Student: Which surface does this minibinder cover on its target, a DUF4298 domain-containing protein from Anaerococcus?

Target: MDIDRLNNLSKIYRDQLDLISRLDKVLDEFIDKKDDYRRLIKYYYSEDFIKEMDESNREDLDPSVDQTILSEDAIYDLMTEHYDLTLKLLNTANDIFQDREI

Starting binder: HKKKEIKEEIRELKEEIKEIREQIAVLEKKIKKLIAKYIKILIESLKDGEDGSEELDEIYEELIEAVEELIEALRELFEAAKELYRKRQELSE

Predicted complex (target, then binder):
């Protein structure tokens, strides 16, 4: 029995289980929140967004107002990252399947 | 005269928005078809042992290009929608 080889492979096994578990959880949450993402996109194209963005540029808003998305770029950049992530997922699946020897 | 010019600009913006939405719909359909083709070839290469790697790479490059075009059209749609809102405000003043 090669103890060092077995212990190294056991650590790799546990690291793989941890990666699979965390990725599976994050993917589930991503799908669970897709309606929230759609609401954000709907807002981006609404007259309310344009009005509220313009108000934030003209006025010092109450500090309790979360102005994170009140710019022309915030939601647009999120949409870009969202599409880029989707392509990355597809390419990652391809890489995994093509590397299989069995 | 000024209101007439603003109304003409509004009509032009509405037509531009319609054209951008049509472009977006075409791109979304193209992307869906490319994804379906990619998945089909990937599964067939694993089941039948055919090497589909060149075709998968070509489809992936087409997907990147189509997504880049879609992202640009999404920004153009926003810019046109924003301009339409502002012209409607001018007309109501």
């Amino acid at each position: 029995m090669d103890i060092d080889r077995l212990n190294n492979l056991s650590k790799i096994y546990r690291d793989q289980l941890d990666l699979i578990s965390r990725l599976d959880k994050v993917l589930d949450e991503f799908i669970d929140k897709k309606d929230d993402y759609r609401r954000l996109i709907k807002y981006y194209y609404s007259e309310d967004f344009i009005k509220e963005m313009d108000e934030s540029n003209r006025e010092d808003l109450d500090p309790s107002v979360d102005q994170t998305i009140l710019s022309e770029d915030a939601i647009y950049d999120l949409m870009t990252e969202h599409y880029d992530l989707t392509l990355k997922l597809l390419n990652t699946a391809n890489d995994i399947f093509q590397d299989r020897e069995i | 005269h000024k209101k007439k010019e603003i109304k003409e600009e509004i009509r032009e913006l509405k037509e531009e928005i319609k054209e951008i939405r049509e472009q977006i719909a075409v791109l979304e359909k193209k992307i869906k078809k490319l994804i379906a083709k990619y998945i089909k070839i990937l599964i067939e290469s694993l089941k039948d042992g055919e090497d589909g790697s060149e075709e998968l790479d070509e489809i992936y490059e087409e997907l990147i290009e189509a997504v880049e075009e879609l992202i640009e059209a999404l920004r153009e749609l926003f810019e046109a929608a924003k301009e339409l809102y502002r012209k409607r405000q001018e007309l109501s003043e």

Tutor: A long, mostly helical face. The binder's first helix covers target L90, N94 and F97. Its second runs past target L87, Y83 and Y76 to Y44, Y45 and I50, which are bordered by acidic residues. All structures and outcomes here are computed, not measured. Each design is built on and compared with the best so far, called the reference.

Student: Would Y38M+L42H make a stronger or weaker binder?

Tutor: Far weaker, by prediction. In the first helix, Y38 rests on target L90 and N94 and hydrogen-bonds to N94, while L42 lies against target N94 and F97. The variant has no reliable placement. Losing the tyrosine and putting a polar ring beside target F97 could both contribute.

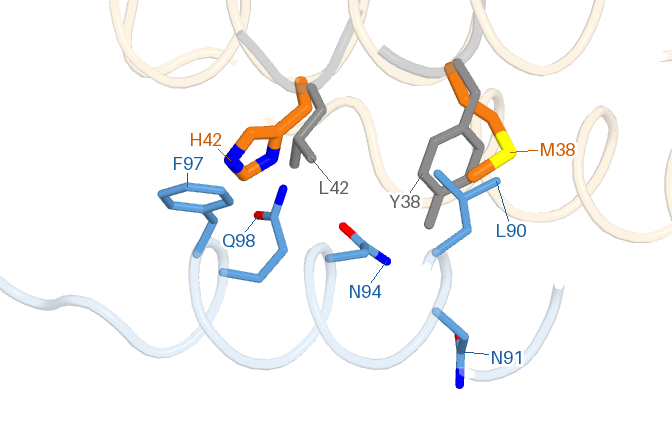
Y38M+L42H overlaid on the reference pose near target L90, N94 and F97, with old side chains gray, new ones orange and target residues blue. These views use one predicted model apiece and draw its polar contacts as dashes; only those that persist from model to model count as bonds in the text.

Student: Any binding penalty from G49N+Y60F+I71L?

Tutor: None; it's a predicted bonus, and this becomes the reference. Loop position 49 has no steady contact either way. In the second helix, F60 keeps the packing on target L87 and N91 but loses the hydrogen bond to L87's backbone, so the hydroxyl seems dispensable. L71 retains target T80, Y83 and a backbone hydrogen bond to Y76, though it stops packing on Y76. These contacts don't explain the gain.

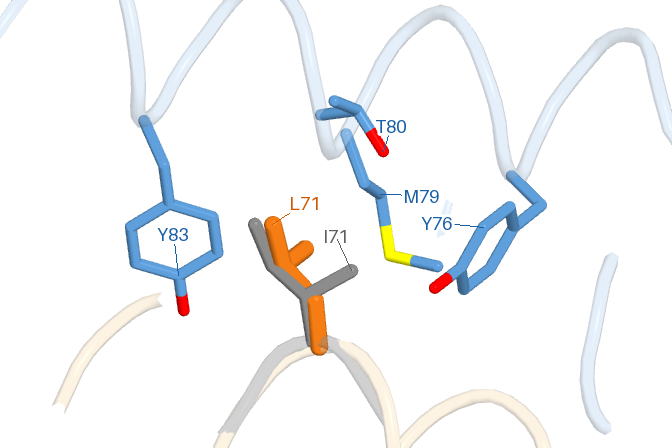
I71L beside target Y76, T80 and Y83.

Student: I'm considering ordering E19A+K32A+L74I+A81R. Does it bind better or worse than the reference?

Tutor: Better; modelled binding improves, and all four carry forward. The first-helix positions, 19 and 32, stay off the target. In the second helix, I74 trades a backbone hydrogen bond to target Y45 for packing on Y44, Y76 and M79. Where A81 only grazes target I50, R81 lies against Y45 and I50 and hydrogen-bonds to the backbone of Y44, Y45 and S46. Arginine's reach and multiple donors suit exposed carbonyls, though no mutation is isolated here.

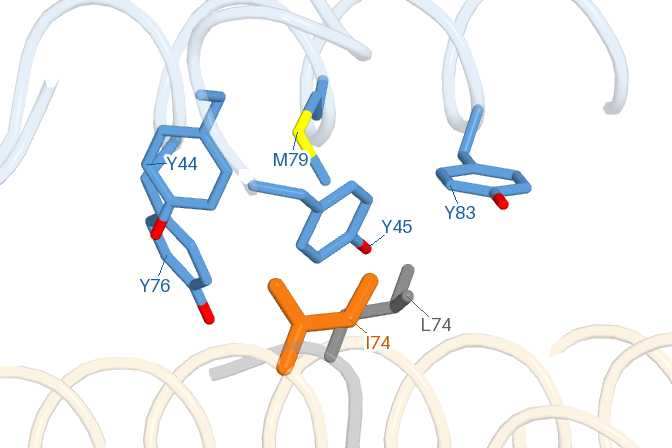
L74I among target Y44, Y45, Y76 and M79.

Student: Would you call S45V+L63F+L71K+R81Q stronger or weaker?

Tutor: Much weaker in the model. V45, like the serine, makes no steady contact. F63 gains packing on target T86 and L87, and K71 exchanges target Y83 for a salt bridge with D84. Q81 still touches target I50, but of the backbone bonds keeps only Y45. The losses at 71 and 81 may outweigh the additions.

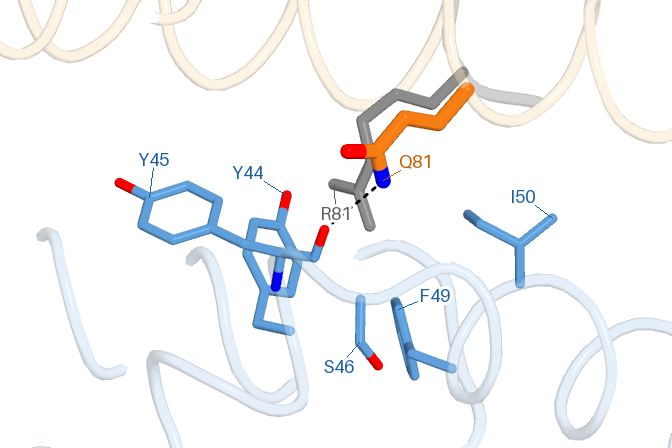
R81Q beside target Y44, Y45, S46 and I50.

Student: Does E8Q+Y38F+D57A carry a penalty?

Tutor: Yes, a large predicted one, with no dependable pose. Binder E8 and D57 have no steady target contact, whereas Y38 sits on target L90 and N94. Its hydroxyl is a suspect, but makes no steady hydrogen bond to the target in this reference, so the cause is unclear.

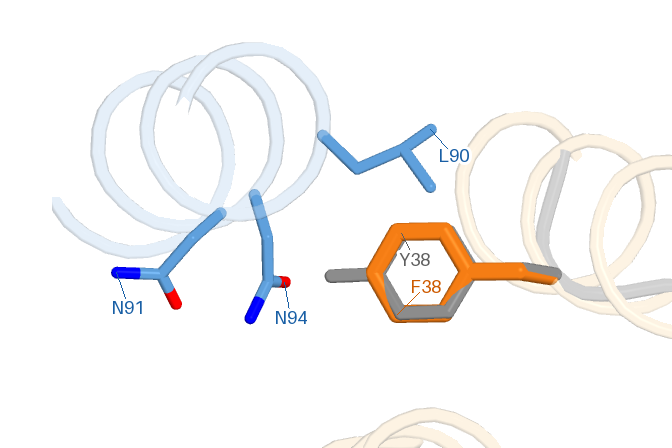
Y38F overlaid on the reference pose near target L90, N91 and N94.

Student: If I order R75K+Y85R, should I expect better or worse binding?

Tutor: Worse; expected binding drops sharply, and the placement is uncertain. In the reference's second helix, R75 pairs with target D73 and leans on Y76, while Y85 covers target I50, K51 and D54. Lysine preserves the charge at 75, so losing the ring at 85 is the larger chemical change and perhaps the costlier.

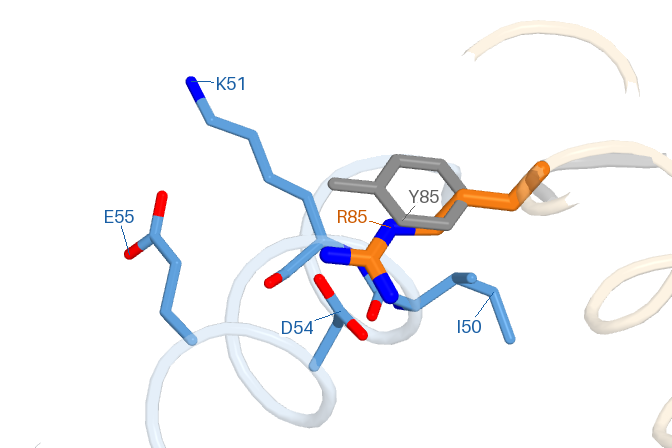
Y85R overlaid on the reference pose near target I50, K51 and D54.

Student: Is the binder stronger or weaker with L46M+L71F+R81V?

Tutor: It's predicted to be far weaker, with no trustworthy pose. In the reference, L46 touches target F97, and L71 touches target T80 and Y83. Valine cannot reproduce R81's hydrogen bonds to the target backbone, a plausible cost, although the new shapes at 46 and 71 may also matter.

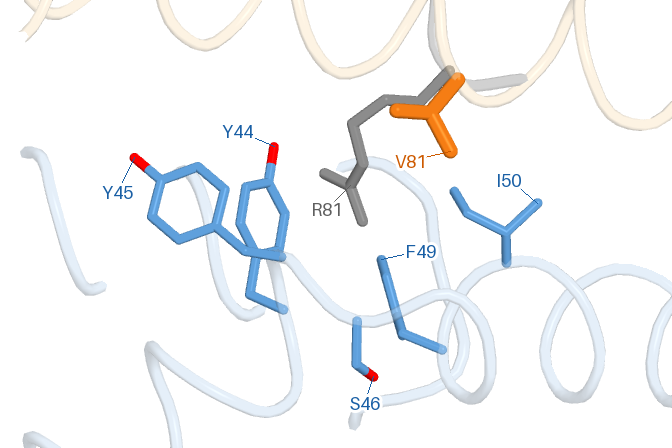
R81V overlaid on the reference pose near target Y44, Y45, S46 and I50.

Student: Any cost to binding from L71P+R75Y+F78L?

Tutor: Yes, a computed penalty. In the second helix, F78 nestles among target Y44, F49, I50, M53 and E72; the smaller leucine reaches only E72. Y75 keeps target Y76 but loses the D73 salt bridge. P71 packs on target Y76 instead of T80 and Y83, and proline may strain the helix.

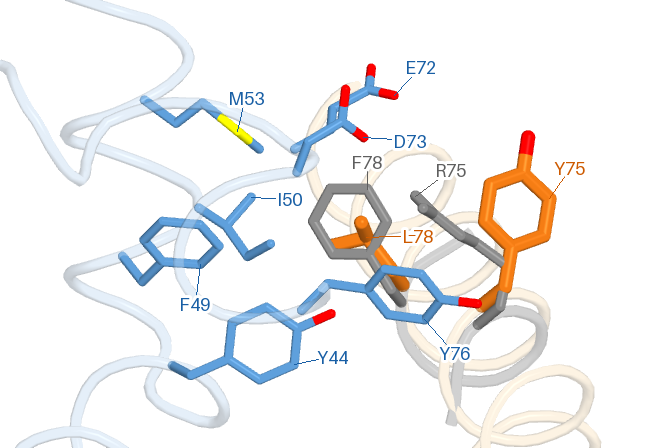
R75Y+F78L near target Y44, F49, E72, D73 and Y76.

Student: Suppose I order F78Y+Y85R. Better or worse than the reference?

Tutor: Far worse for predicted binding, and the pose shifts. Y78 leaves the hydrophobic cluster to lie on target E72 and Y76 and hydrogen-bond to D73. R85 gives up target I50 and K51 for M53 and salt bridges with D54 and E72. Meanwhile, binder Y38 loses target L90 and N94. The new polar pairings may pull the binder out of register.

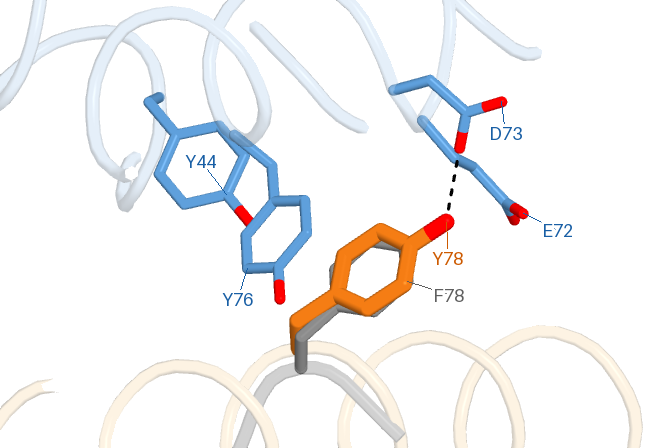
F78Y near target Y44, E72, D73 and Y76, with the old binder overlaid on the new pose.

Student: Would L42E+I74Y strengthen or weaken binding?

Tutor: Weaken it greatly, the prediction says, leaving no convincing placement. Glutamate puts a charge where L42 meets target N94 and F97. Tyrosine may be too bulky for I74's spot among target Y44, Y76 and M79. Either could be responsible.

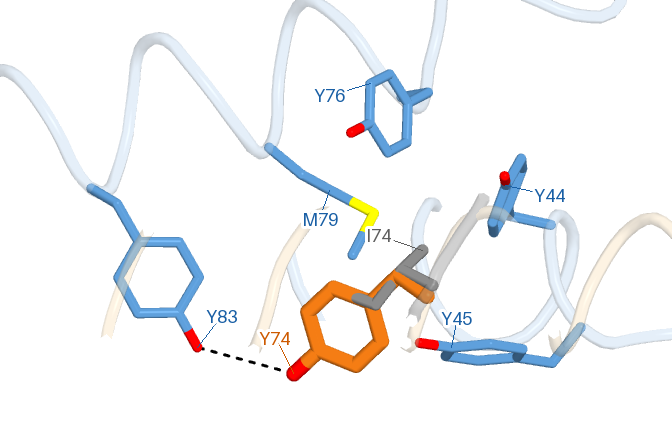
I74Y among target Y44, Y76 and M79.

Student: Is there a penalty for L42Y+L46H+L70F+R75S?

Tutor: Yes, a heavy one in the model, although much of the packing survives. Y42 adds target A93 to N94 and F97, H46 stays on target F97, and F70 stays on target Y83. S75 keeps target Y76 but loses the D73 salt bridge. Binder Y38 also slips off target N94, and binder L71 off Y83, so the larger rings may disturb neighbouring packing.

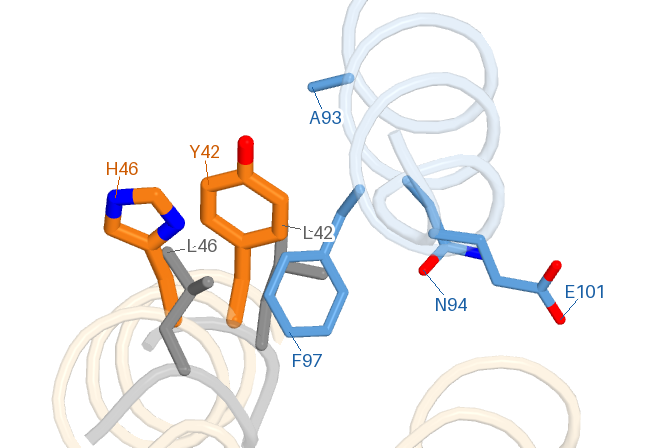
L42Y+L46H beside target A93, N94 and F97.

Student: I'm weighing L46N+F60S+R75L+F78Y. Does binding improve or drop?

Tutor: Computed binding drops steeply. N46 still meets target F97, but little S60 loses target L87 and only brushes N91. L75 keeps target Y76 without the D73 salt bridge. Y78 holds target F49, I50 and E72 but loses Y44 and M53. Thinner packing at both 60 and 78 is a likely contributor.

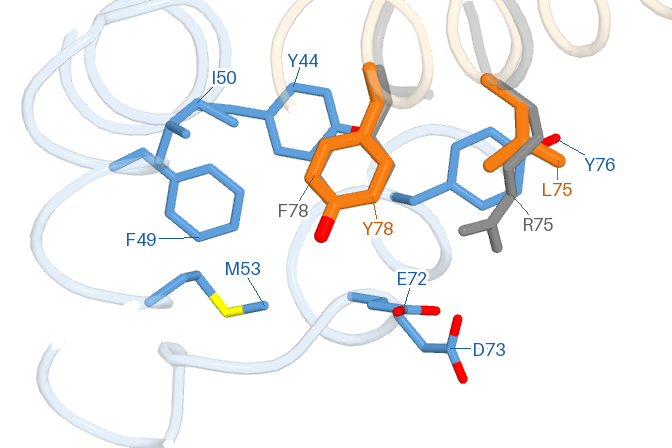
R75L+F78Y near target F49, I50, E72, D73 and Y76.

Student: With L46V+L77N, is the result stronger or weaker?

Tutor: Stronger, by prediction, and it becomes the reference. V46 keeps target F97, while N77, in the second helix, only skims the target Y45 that leucine packs against. Elsewhere, binder R21 gains target Y45 and binder I35 gains target L90. Smaller side chains may let the first helix settle closer, but neither mutation can take sole credit.

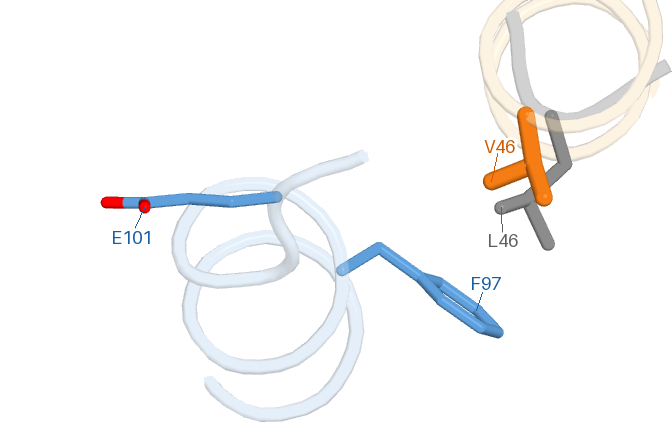
L46V beside target F97 and E101.

Student: Any penalty from I20L+R21S+N49G+R75K?

Tutor: None predicted, and no bonus either, so the reference stays. Position 20 remains off the interface. S21 loses target Y45, G49 loses the contact N49 now makes with target I102, and K75 keeps target Y76 but not the D73 salt bridge. Those contacts appear dispensable, which also points toward Y85R as the trouble in R75K+Y85R.

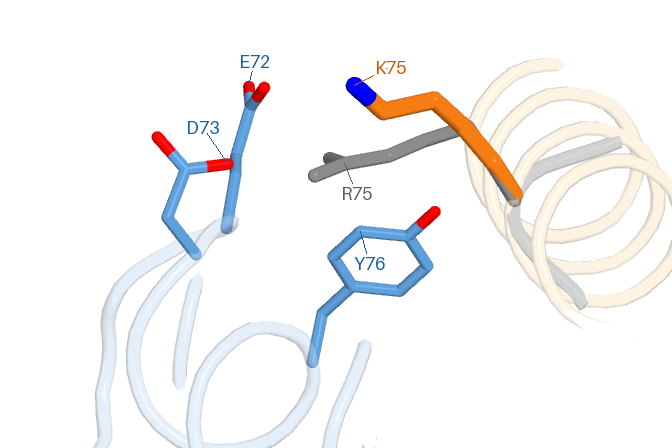
R75K beside target E72, D73 and Y76.

Student: Would ordering I35V+L70M+R75K+F78R get me a better or worse binder?

Tutor: A much worse one, as modelled. V35 no longer reaches target L90, M70 keeps target Y83, and K75 again loses target D73. R78 touches target Y44 and E72 and bonds to E72's backbone, but abandons F49, I50 and M53. A charged group probably substitutes poorly for phenylalanine in that greasy patch.

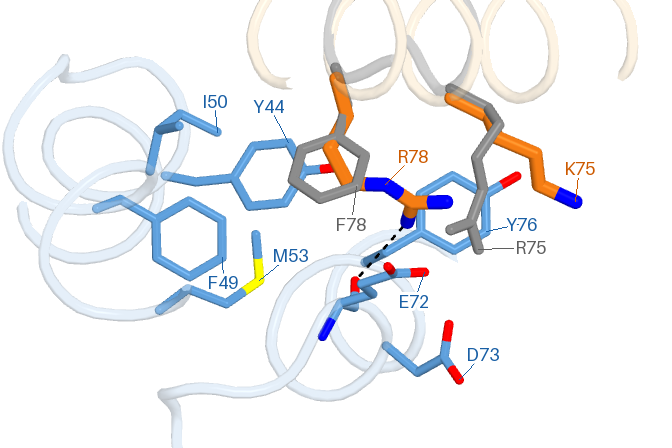
R75K+F78R near target Y44, F49, I50, M53, E72 and D73.

Student: And Q23L+K47R, stronger or weaker?

Tutor: Neither; predicted binding is comparable, and the reference stands. These first-helix positions have no steady target contact before or after. Binder I24 picks up target Y45, without evident benefit.

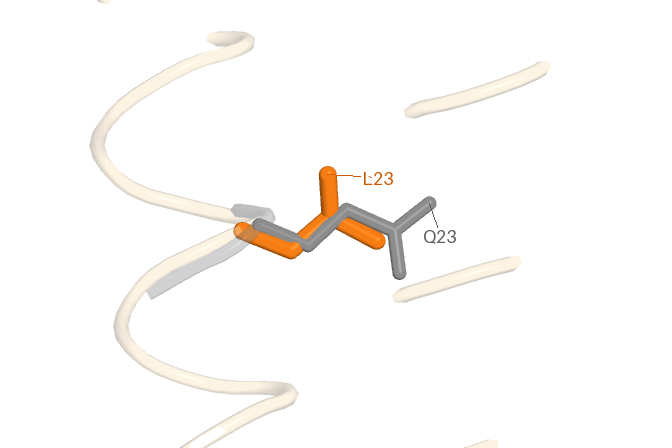
Q23L, with no target residue close enough to draw.

Student: Does binding pay a price for L42Y+L71E+R81N?

Tutor: Yes, a large predicted one. Y42 keeps target A93, N94 and F97, but binder I35 loses target L90 and binder Y38 loses its hydrogen bond to N94. E71 stays on target T80 while bringing negative charge near D84. Short N81 loses the bonds to the target backbone and hardly reaches I50. Repulsion and lost anchoring could both contribute.

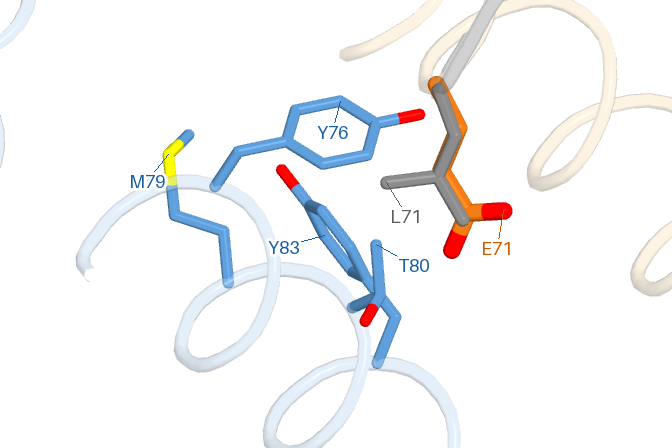
L71E beside target Y76, T80 and Y83.

Student: Which design comes out best overall?

Tutor: The one carrying E19A+K32A+L46V+G49N+Y60F+I71L+L74I+L77N+A81R. Its predicted binding is far better than the start's, and its interface is modelled with confidence.

Final binder: HKKKEIKEEIRELKEEIKAIREQIAVLEKKIAKLIAKYIKILIESVKDNEDGSEELDEIFEELIEAVEELLEAIRENFEARKELYRKRQELSE

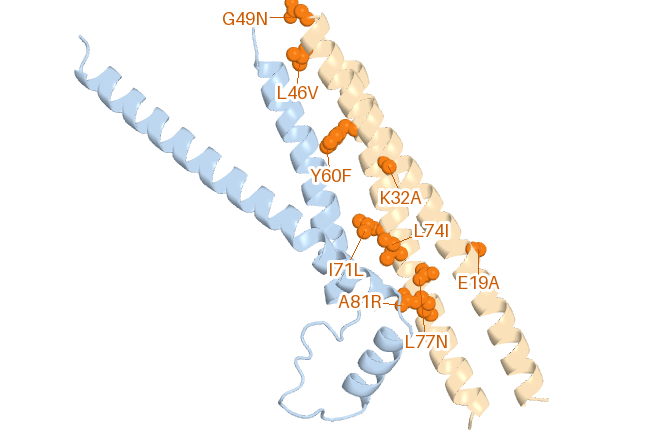
The whole final complex, with the target pale blue, the binder pale orange and side chains that differ from the start as orange spheres.

Student: So what does this target want from a binder?

Tutor: The mutations come in groups, so individual preferences are inferences. At one end, the predictions favor F78 in the target's Y44, F49, I50 and M53 cluster, R81 bonding to the target backbone from Y44 to S46, and Y85 over target I50, K51 and D54. In the middle, they favor aliphatic side chains at binder 67, 70, 71 and 74, along target Y83, T80, M79 and Y76. At the other end, they favor rings at binder 38 and 60 and modest hydrophobic residues at 35, 42 and 46, covering target L87 through F97.

The salt bridge from binder 75 looks optional, as does leucine at 77. The predictions disfavor designs that shorten R81, make 78 smaller or more polar, put arginine at 85, place charge or proline at 71, or bring rings or charge to 42. In these designs, new salt bridges do not make up for lost packing.